The starting design was an antibody Fv directed against a bacterial DUF5615 domain-containing protein.

Target sequence: MKFILDANIPYSAKELFKRPYEVVHVRDVGLTHAGDEEIIVYSLRERAIVITRDMDFANIILHPIESHAGAVVLRFPSFFTAKQIKKFLARFLLMVDIDLLLNSITIVEPSRYRIRSKQ

Starting design: VH: EVQLVQSGAEVKKPGSSVKVSCKASGGTLSDVAVSWVRQAPGQGLEWMGVIDATRGISDYAQKFQGRVTITADESTSTAYMELSSLRSEDTAVYYCARTLLGGSGPYFAYWGQGTLVTVSS VL: NFMLTQPHSVSESPGKTVTISCTRSSGFIEDYYVQWYQQRPGSAPTTVIYRNSNRHSGVPDRFSGSIDSSSNSASLTISGLKTEDEADYYCQSSDLGPNPVVFGGGTKLTVL

Modelled complex:
Amino acid sequence: MKFILDANIPYSAKELFKRPYEVVHVRDVGLTHAGDEEIIVYSLRERAIVITRDMDFANIILHPIESHAGAVVLRFPSFFTAKQIKKFLARFLLMVDIDLLLNSITIVEPSRYRIRSKQ
Amino acid sequence: EVQLVQSGAEVKKPGSSVKVSCKASGGTLSDVAVSWVRQAPGQGLEWMGVIDATRGISDYAQKFQGRVTITADESTSTAYMELSSLRSEDTAVYYCARTLLGGSGPYFAYWGQGTLVTVSS
Amino acid sequence: NFMLTQPHSVSESPGKTVTISCTRSSGFIEDYYVQWYQQRPGSAPTTVIYRNSNRHSGVPDRFSGSIDSSSNSASLTISGLKTEDEADYYCQSSDLGPNPVVFGGGTKLTVL
Repeated sequence: MKFILDANIPYSAKELFKRPYEVVHVRDVGLTHAGDEEIIVYSLRERAIVITRDMDFANIILHPIESHAGAVVLRFPSFFTAKQIKKFLARFLLMVDIDLLLNSITIVEPSRYRIRSKQ
Repeated sequence: EVQLVQSGAEVKKPGSSVKVSCKASGGTLSDVAVSWVRQAPGQGLEWMGVIDATRGISDYAQKFQGRVTITADESTSTAYMELSSLRSEDTAVYYCARTLLGGSGPYFAYWGQGTLVTVSS
Repeated sequence: NFMLTQPHSVSESPGKTVTISCTRSSGFIEDYYVQWYQQRPGSAPTTVIYRNSNRHSGVPDRFSGSIDSSSNSASLTISGLKTEDEADYYCQSSDLGPNPVVFGGGTKLTVL
């Protein structure tokens, strides 16, 4: 299973995606300044789940569930440090079946998450 | 079939620490998360924390944050739970459990036999 | 973050059917899978139901699990009760709060 970390995710968060997972940050693939649509093209081509803090990925009118391989949107307070983002993301990854993140939209808050799939 | 075998019962004084082991037999800890759950006498089950040794990440219930450390040694297929600053209310049976992420949330597929830890003066 | 509330005890005669409830205090029951564990006196818990309704290996088909979104609850149903079913039963679910894995208080099943 593959993941792409958007520019608003700390680069060091790649360490949370060791085997059996594959991870890239947008910096690794020349997408640092890419718009949502370029990241979505990468997501579909590579079957990579997008991890982002951009709430536009949660908008099914803008980004229908079928338009990407999966999106995890971190709805964390804007004052969270990189260390806090990593801590709460790590907890989420320990508590969720990662296979459910494919072909879905997941909203993650500090105390809860919700997965929406077309089925 | 994986079995989880825990270390024997312990009697501890208040203020000390205890380290309980949990050895996987018939398998490894690779690609398996291990949780620790305790049960005080006559009480229910209480989750303490989890480790995924393959991903190198762990997490703890807030109640135990700062007092519990959960580790794993893949070479011996053994997970450990260490609880410090023991109090009499820490008297309980401590279980390890193989944790699977089958869907939305963890579940405990297999349980160790339990380790009684008694904290008394 | 949330609690799971179970009846303290239930009882029923051999051959009959019993249902043990598990009500979630906050969040939605359908968003997080519910598990059920059986614990006989002096023994470790064993898994009965996982992912709301799936029986664990070796569990008889007279055990079933369900959820009900309208009451925000889960149920463990045991039909054809046998004396060997006498045990404590715990539901379990999760979220991402400071105590992310929560067990119900447990239900003692007596088979009379």

Numbering is sequential along each chain. Binder residues are marked heavy-chain or light-chain, and unmarked residues are the target's. All structures and binding outcomes here were computed, with candidates ranked by a model's score rather than by experiment.

The antibody sat across a helix and a neighboring strand. Heavy-chain Val50 and Ile57 covered Leu94, both chains surrounded Met95, and heavy-chain Asp59 paired with Arg91. Along the strand, light-chain Tyr32 met Tyr113 and light-chain Asp31 paired with Arg114. Light-chain Leu96 lay between helix and strand.

## Candidate 1

Mutating light-chain tyrosine 32 to glycine and light-chain glycine 97 to tyrosine made predicted binding far weaker. The original tyrosine had rested against Tyr113, and the original glycine's backbone had hydrogen-bonded to Arg91 and Ser111. No reliable pose emerged, so the missing ring, the added bulk or both could have been responsible.

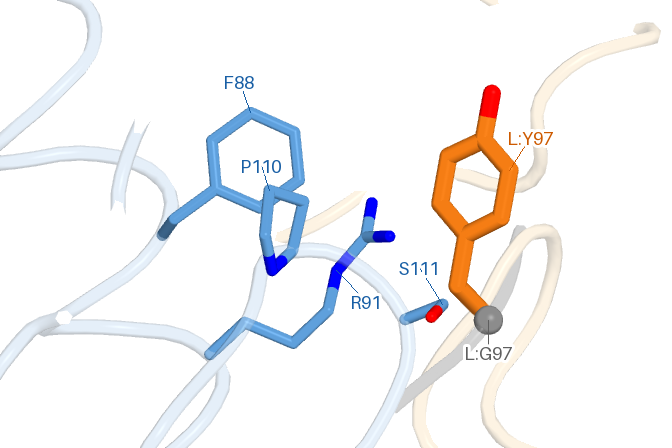
Light-chain glycine 97 to tyrosine near Arg91 and Ser111, with the old residue gray, the new orange and the target blue. In every panel, a dashed line is a polar contact in that particular model; the description keeps to bonds found in a majority of the models.

## Candidate 2

Heavy-chain threonine 54 to leucine, with light-chain leucine 96 to glutamate, was computed to be highly unfavorable. The threonine had contacted Arg19, while light-chain Leu96 had nestled among Phe92, Met95 and Tyr113. The model could not place this antibody with confidence. Burying a charge in those hydrophobic surroundings was a plausible cost, though neither mutation was tested alone.

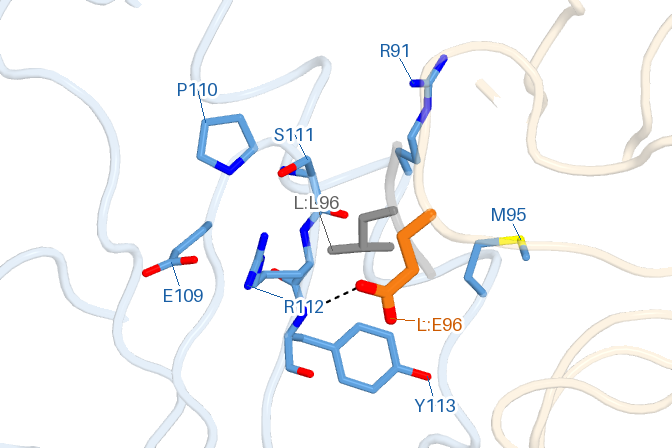
Light-chain leucine 96 to glutamate, with Arg91, Met95 and Tyr113.

## Candidate 3

Heavy-chain serine 58 to asparagine and light-chain leucine 96 to tyrosine came out behind in the prediction. Asparagine gave up a glancing contact with Leu94. Tyrosine kept leucine's neighbors and reached Pro110, but lost the backbone hydrogen bond to Ser111, and light-chain Tyr32 lost its bond to Tyr113. The larger ring may have displaced the surrounding loops.

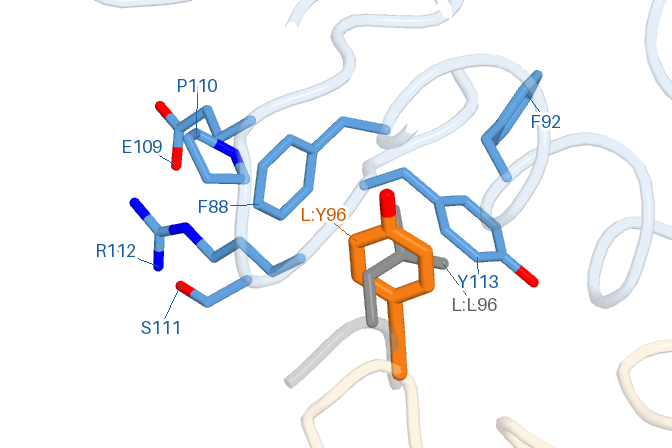
Light-chain leucine 96 to tyrosine, with Phe92, Ser111 and Tyr113.

## Candidate 4

Heavy-chain serine 58 to threonine, with heavy-chain glycine 102 to aspartate, was predicted to be beneficial, and this candidate became the parent, the base for further mutations. Serine had grazed Leu94, whereas threonine made no lasting contact. Aspartate brushed Tyr21, where glycine had brushed Asp97. Heavy-chain Arg55 gained contact with Lys18, but the third heavy-chain loop lost backbone bonds to Met95 and Asp97. These contacts did not readily explain the gain.

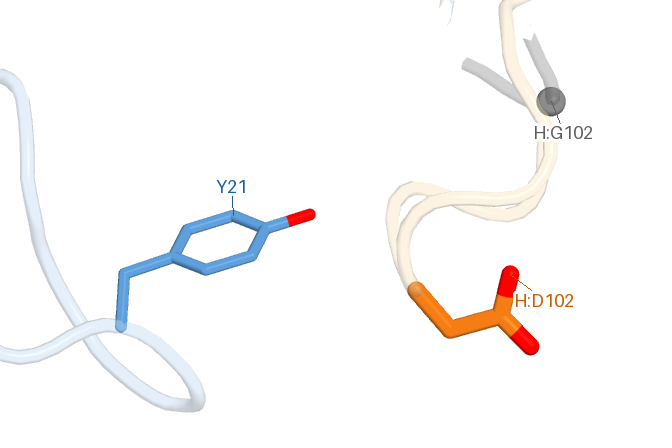
Heavy-chain glycine 102 to aspartate near Tyr21, with the old binder overlaid on the new pose.

## Candidate 5

Heavy-chain tyrosine 107 to glutamine was far inferior to the new parent by the score. Neither side chain consistently reached the target, and heavy-chain Leu101 regained contact with Leu94, leaving the drop unexplained.

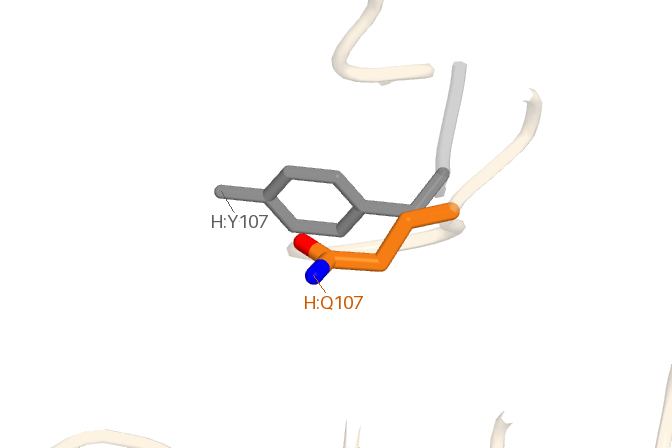
Heavy-chain tyrosine 107 to glutamine, with no target residue close enough to draw.

## Candidate 6

With heavy-chain arginine 55 to tyrosine and light-chain phenylalanine 28 to aspartate, predicted binding was much weaker. Tyrosine preserved the contact with Lys18. Arg114, however, lost both the phenylalanine ring and its salt bridge to light-chain Asp31, and the new aspartate did not engage it. Those losses may have outweighed gains elsewhere, including a salt bridge from heavy-chain Asp52 to Lys18.

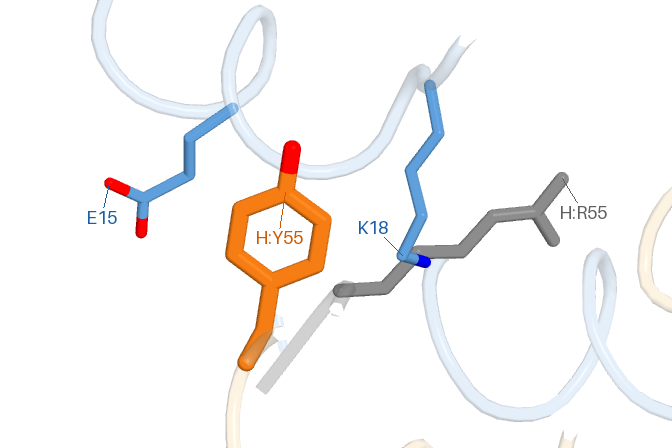
Heavy-chain arginine 55 to tyrosine near Glu15 and Lys18, with the old binder overlaid on the new pose.

## Candidate 7

Heavy-chain aspartate 31 to asparagine and heavy-chain alanine 33 to serine came out ahead in the prediction, and both were carried forward. Aspartate had skimmed Arg19, and asparagine skimmed Pro20 as well. Serine, like alanine, made no persistent contact. An indirect effect on loop shape was possible, but the contacts offered no clear cause.

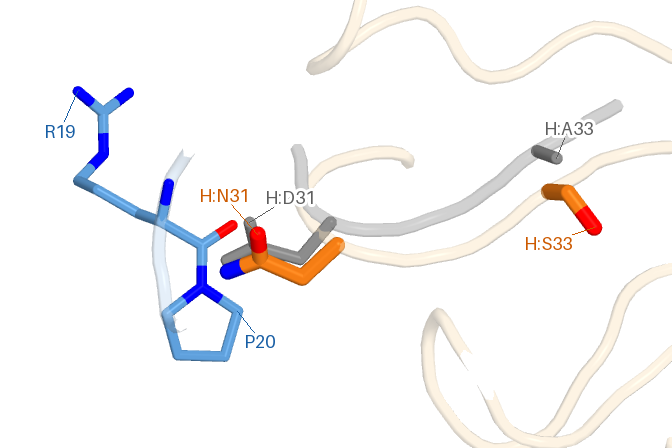
Heavy-chain aspartate 31 to asparagine and alanine 33 to serine, with Arg19 and Pro20.

## Candidate 8

Light-chain tyrosine 32 to methionine was predicted to be strongly deleterious. Methionine still lay against Tyr113, but the hydrogen bond to that residue's backbone was gone. This single mutation suggested that hydrophobic contact could not replace a rigid ring tipped with a hydroxyl.

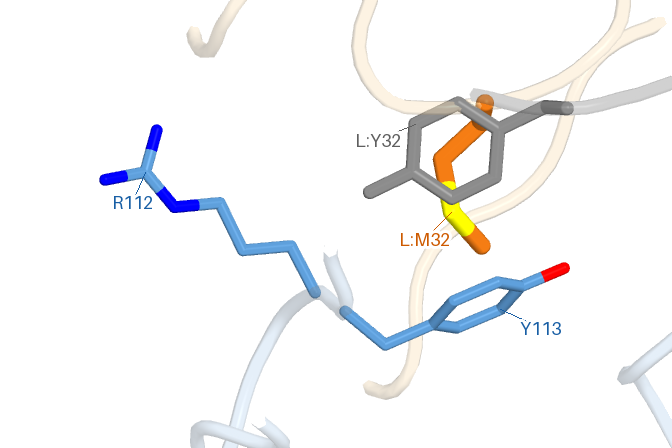
Light-chain tyrosine 32 to methionine, beside Arg112 and Tyr113.

## Candidate 9

Combining heavy-chain aspartate 52 to phenylalanine with heavy-chain proline 106 to leucine was computed to be unfavorable. Phenylalanine made fuller contact with Leu94, and leucine took over proline's contact with Met95. Yet heavy-chain Trp47 and light-chain Val101 both lost touch with Met95, so the added bulk may have disturbed the fit around it.

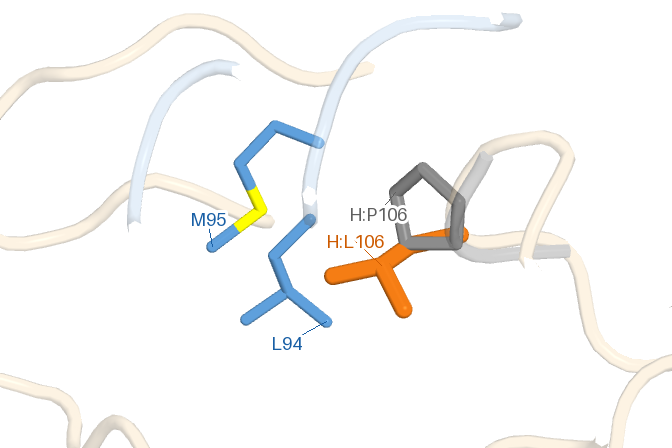
Heavy-chain proline 106 to leucine, beside Leu94 and Met95.

## Candidate 10

Heavy-chain threonine 58 to serine, with light-chain aspartate 31 to glycine, fell far behind the parent in the prediction. Threonine and serine each only grazed Leu94 here. Glycine, lacking a side chain, surrendered aspartate's packing and salt bridge with Arg114. That seemed the likelier cause and echoed candidate 6, although both candidates carried paired mutations.

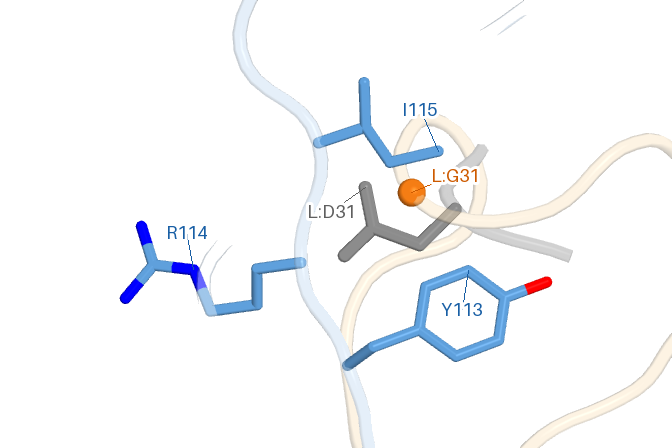
Light-chain aspartate 31 to glycine, with Tyr113, Arg114 and Ile115.

## Candidate 11

Heavy-chain glycine 105 to arginine and light-chain glycine 97 to glutamine left predicted binding far weaker. The heavy-chain glycine had lightly touched the stretch from Leu94 to Asp97, and the light-chain glycine had bonded to Arg91 and Ser111. Long side chains may have prevented such close backbone approaches, but no trustworthy pose was available to confirm this.

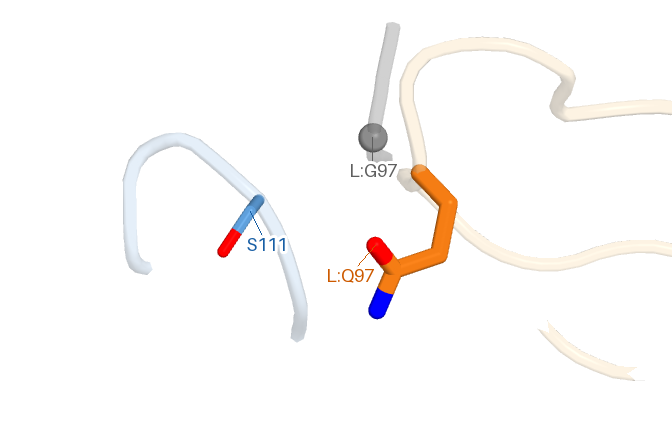
Light-chain glycine 97 to glutamine, near Ser111.

## Candidate 12

Heavy-chain asparagine 31 to phenylalanine was predicted to be neutral, and the parent stayed. The ring settled against Arg19, replacing faint contacts with Arg19 and Pro20. Extra packing at this edge apparently bought little.

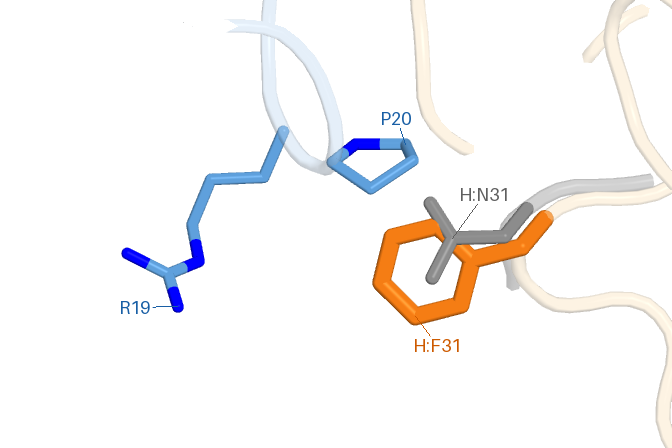
Heavy-chain asparagine 31 to phenylalanine, beside Arg19 and Pro20.

## Candidate 13

By the score, light-chain tyrosine 32 to alanine was inferior. Alanine scarcely reached Tyr113 and lost the hydrogen bond, although the backbone of light-chain Asp31 formed one to that residue. This compensation might explain why alanine cost less than methionine.

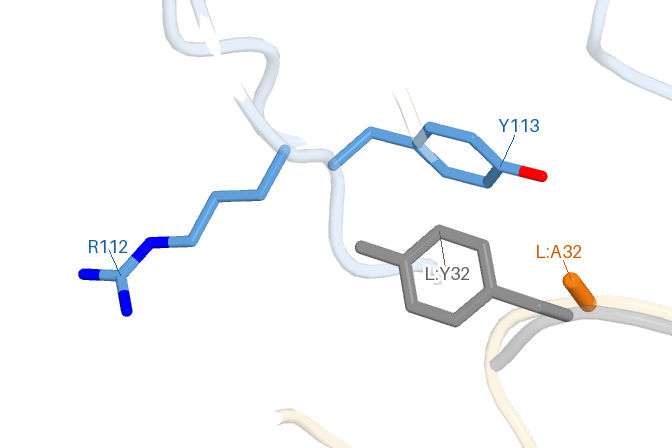
Light-chain tyrosine 32 to alanine, beside Arg112 and Tyr113.

## Candidate 14

Heavy-chain glycine 103 to arginine, with light-chain tyrosine 32 to serine, was predicted to be deleterious. Arginine exchanged a backbone hydrogen bond with Ile98 for a marginal contact with Asp97, forming no salt bridge. Serine let go of Tyr113, and light-chain Phe28 and Asp31 stopped packing against Arg114. Either mutation could have contributed.

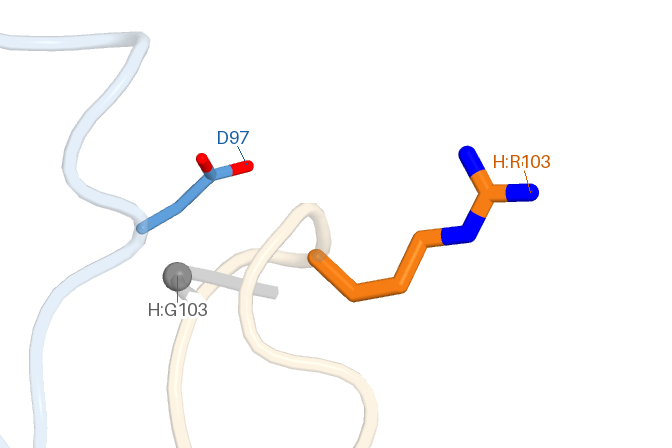
Heavy-chain glycine 103 to arginine near Asp97, with the old binder overlaid on the new pose.

## Candidate 15

Heavy-chain tyrosine 107 to glutamine, tried on the current parent, was superior by the score and was kept. Tyrosine had made no stable contact, whereas glutamine's amide hydrogen-bonded to Asp97, and light-chain Arg51 gained a salt bridge to Asp99. Both suited this acidic patch. The same mutation had fallen far behind in candidate 5, whose parent differed only at heavy-chain positions 31 and 33. Those residues may have shifted the loops enough to bring glutamine within reach.

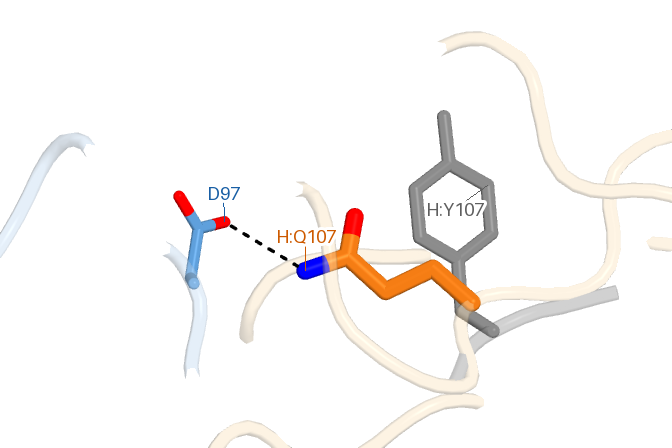
Heavy-chain tyrosine 107 to glutamine, with Asp97.

## The resulting design

Candidate 15 was the best overall, with a confidently modelled interface and predicted binding far stronger than at the start. Its mutations were all heavy-chain: aspartate 31 to asparagine, alanine 33 to serine, serine 58 to threonine, glycine 102 to aspartate and tyrosine 107 to glutamine.

Final design: VH: EVQLVQSGAEVKKPGSSVKVSCKASGGTLSNVSVSWVRQAPGQGLEWMGVIDATRGITDYAQKFQGRVTITADESTSTAYMELSSLRSEDTAVYYCARTLLDGSGPQFAYWGQGTLVTVSS VL: NFMLTQPHSVSESPGKTVTISCTRSSGFIEDYYVQWYQQRPGSAPTTVIYRNSNRHSGVPDRFSGSIDSSSNSASLTISGLKTEDEADYYCQSSDLGPNPVVFGGGTKLTVL

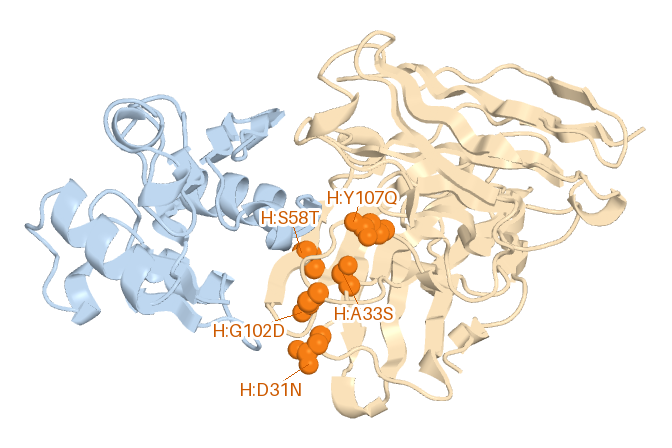
The final complex, with the target pale blue, the binder pale orange and side chains that differ from the start as orange spheres.

Against this target, the predictions favored a snug hydrophobic center: light-chain Leu96 between helix and strand, heavy-chain Val50 and Ile57 over Leu94, and heavy-chain Trp47 and Pro106 around Met95. Along the strand, they favored light-chain Tyr32 for both packing and hydrogen bonding to Tyr113, and apparently an aromatic at light-chain 28 and an acid at light-chain 31 for Arg114. Polar partners completed the rim, with heavy-chain Asp59 facing Arg91, light-chain Arg51 facing Asp97 and Asp99, and heavy-chain Gln107 reaching Asp97, though only alongside heavy-chain Asn31 and Ser33.

The predictions disfavored every replacement tried for light-chain Tyr32. On the less certain evidence of paired mutations, they also argued against an acid or a large ring at light-chain 96, extra bulk around Leu94 and Met95, and large side chains in place of the glycines at light-chain 97 and heavy-chain 103 and 105, where the backbone itself met the target.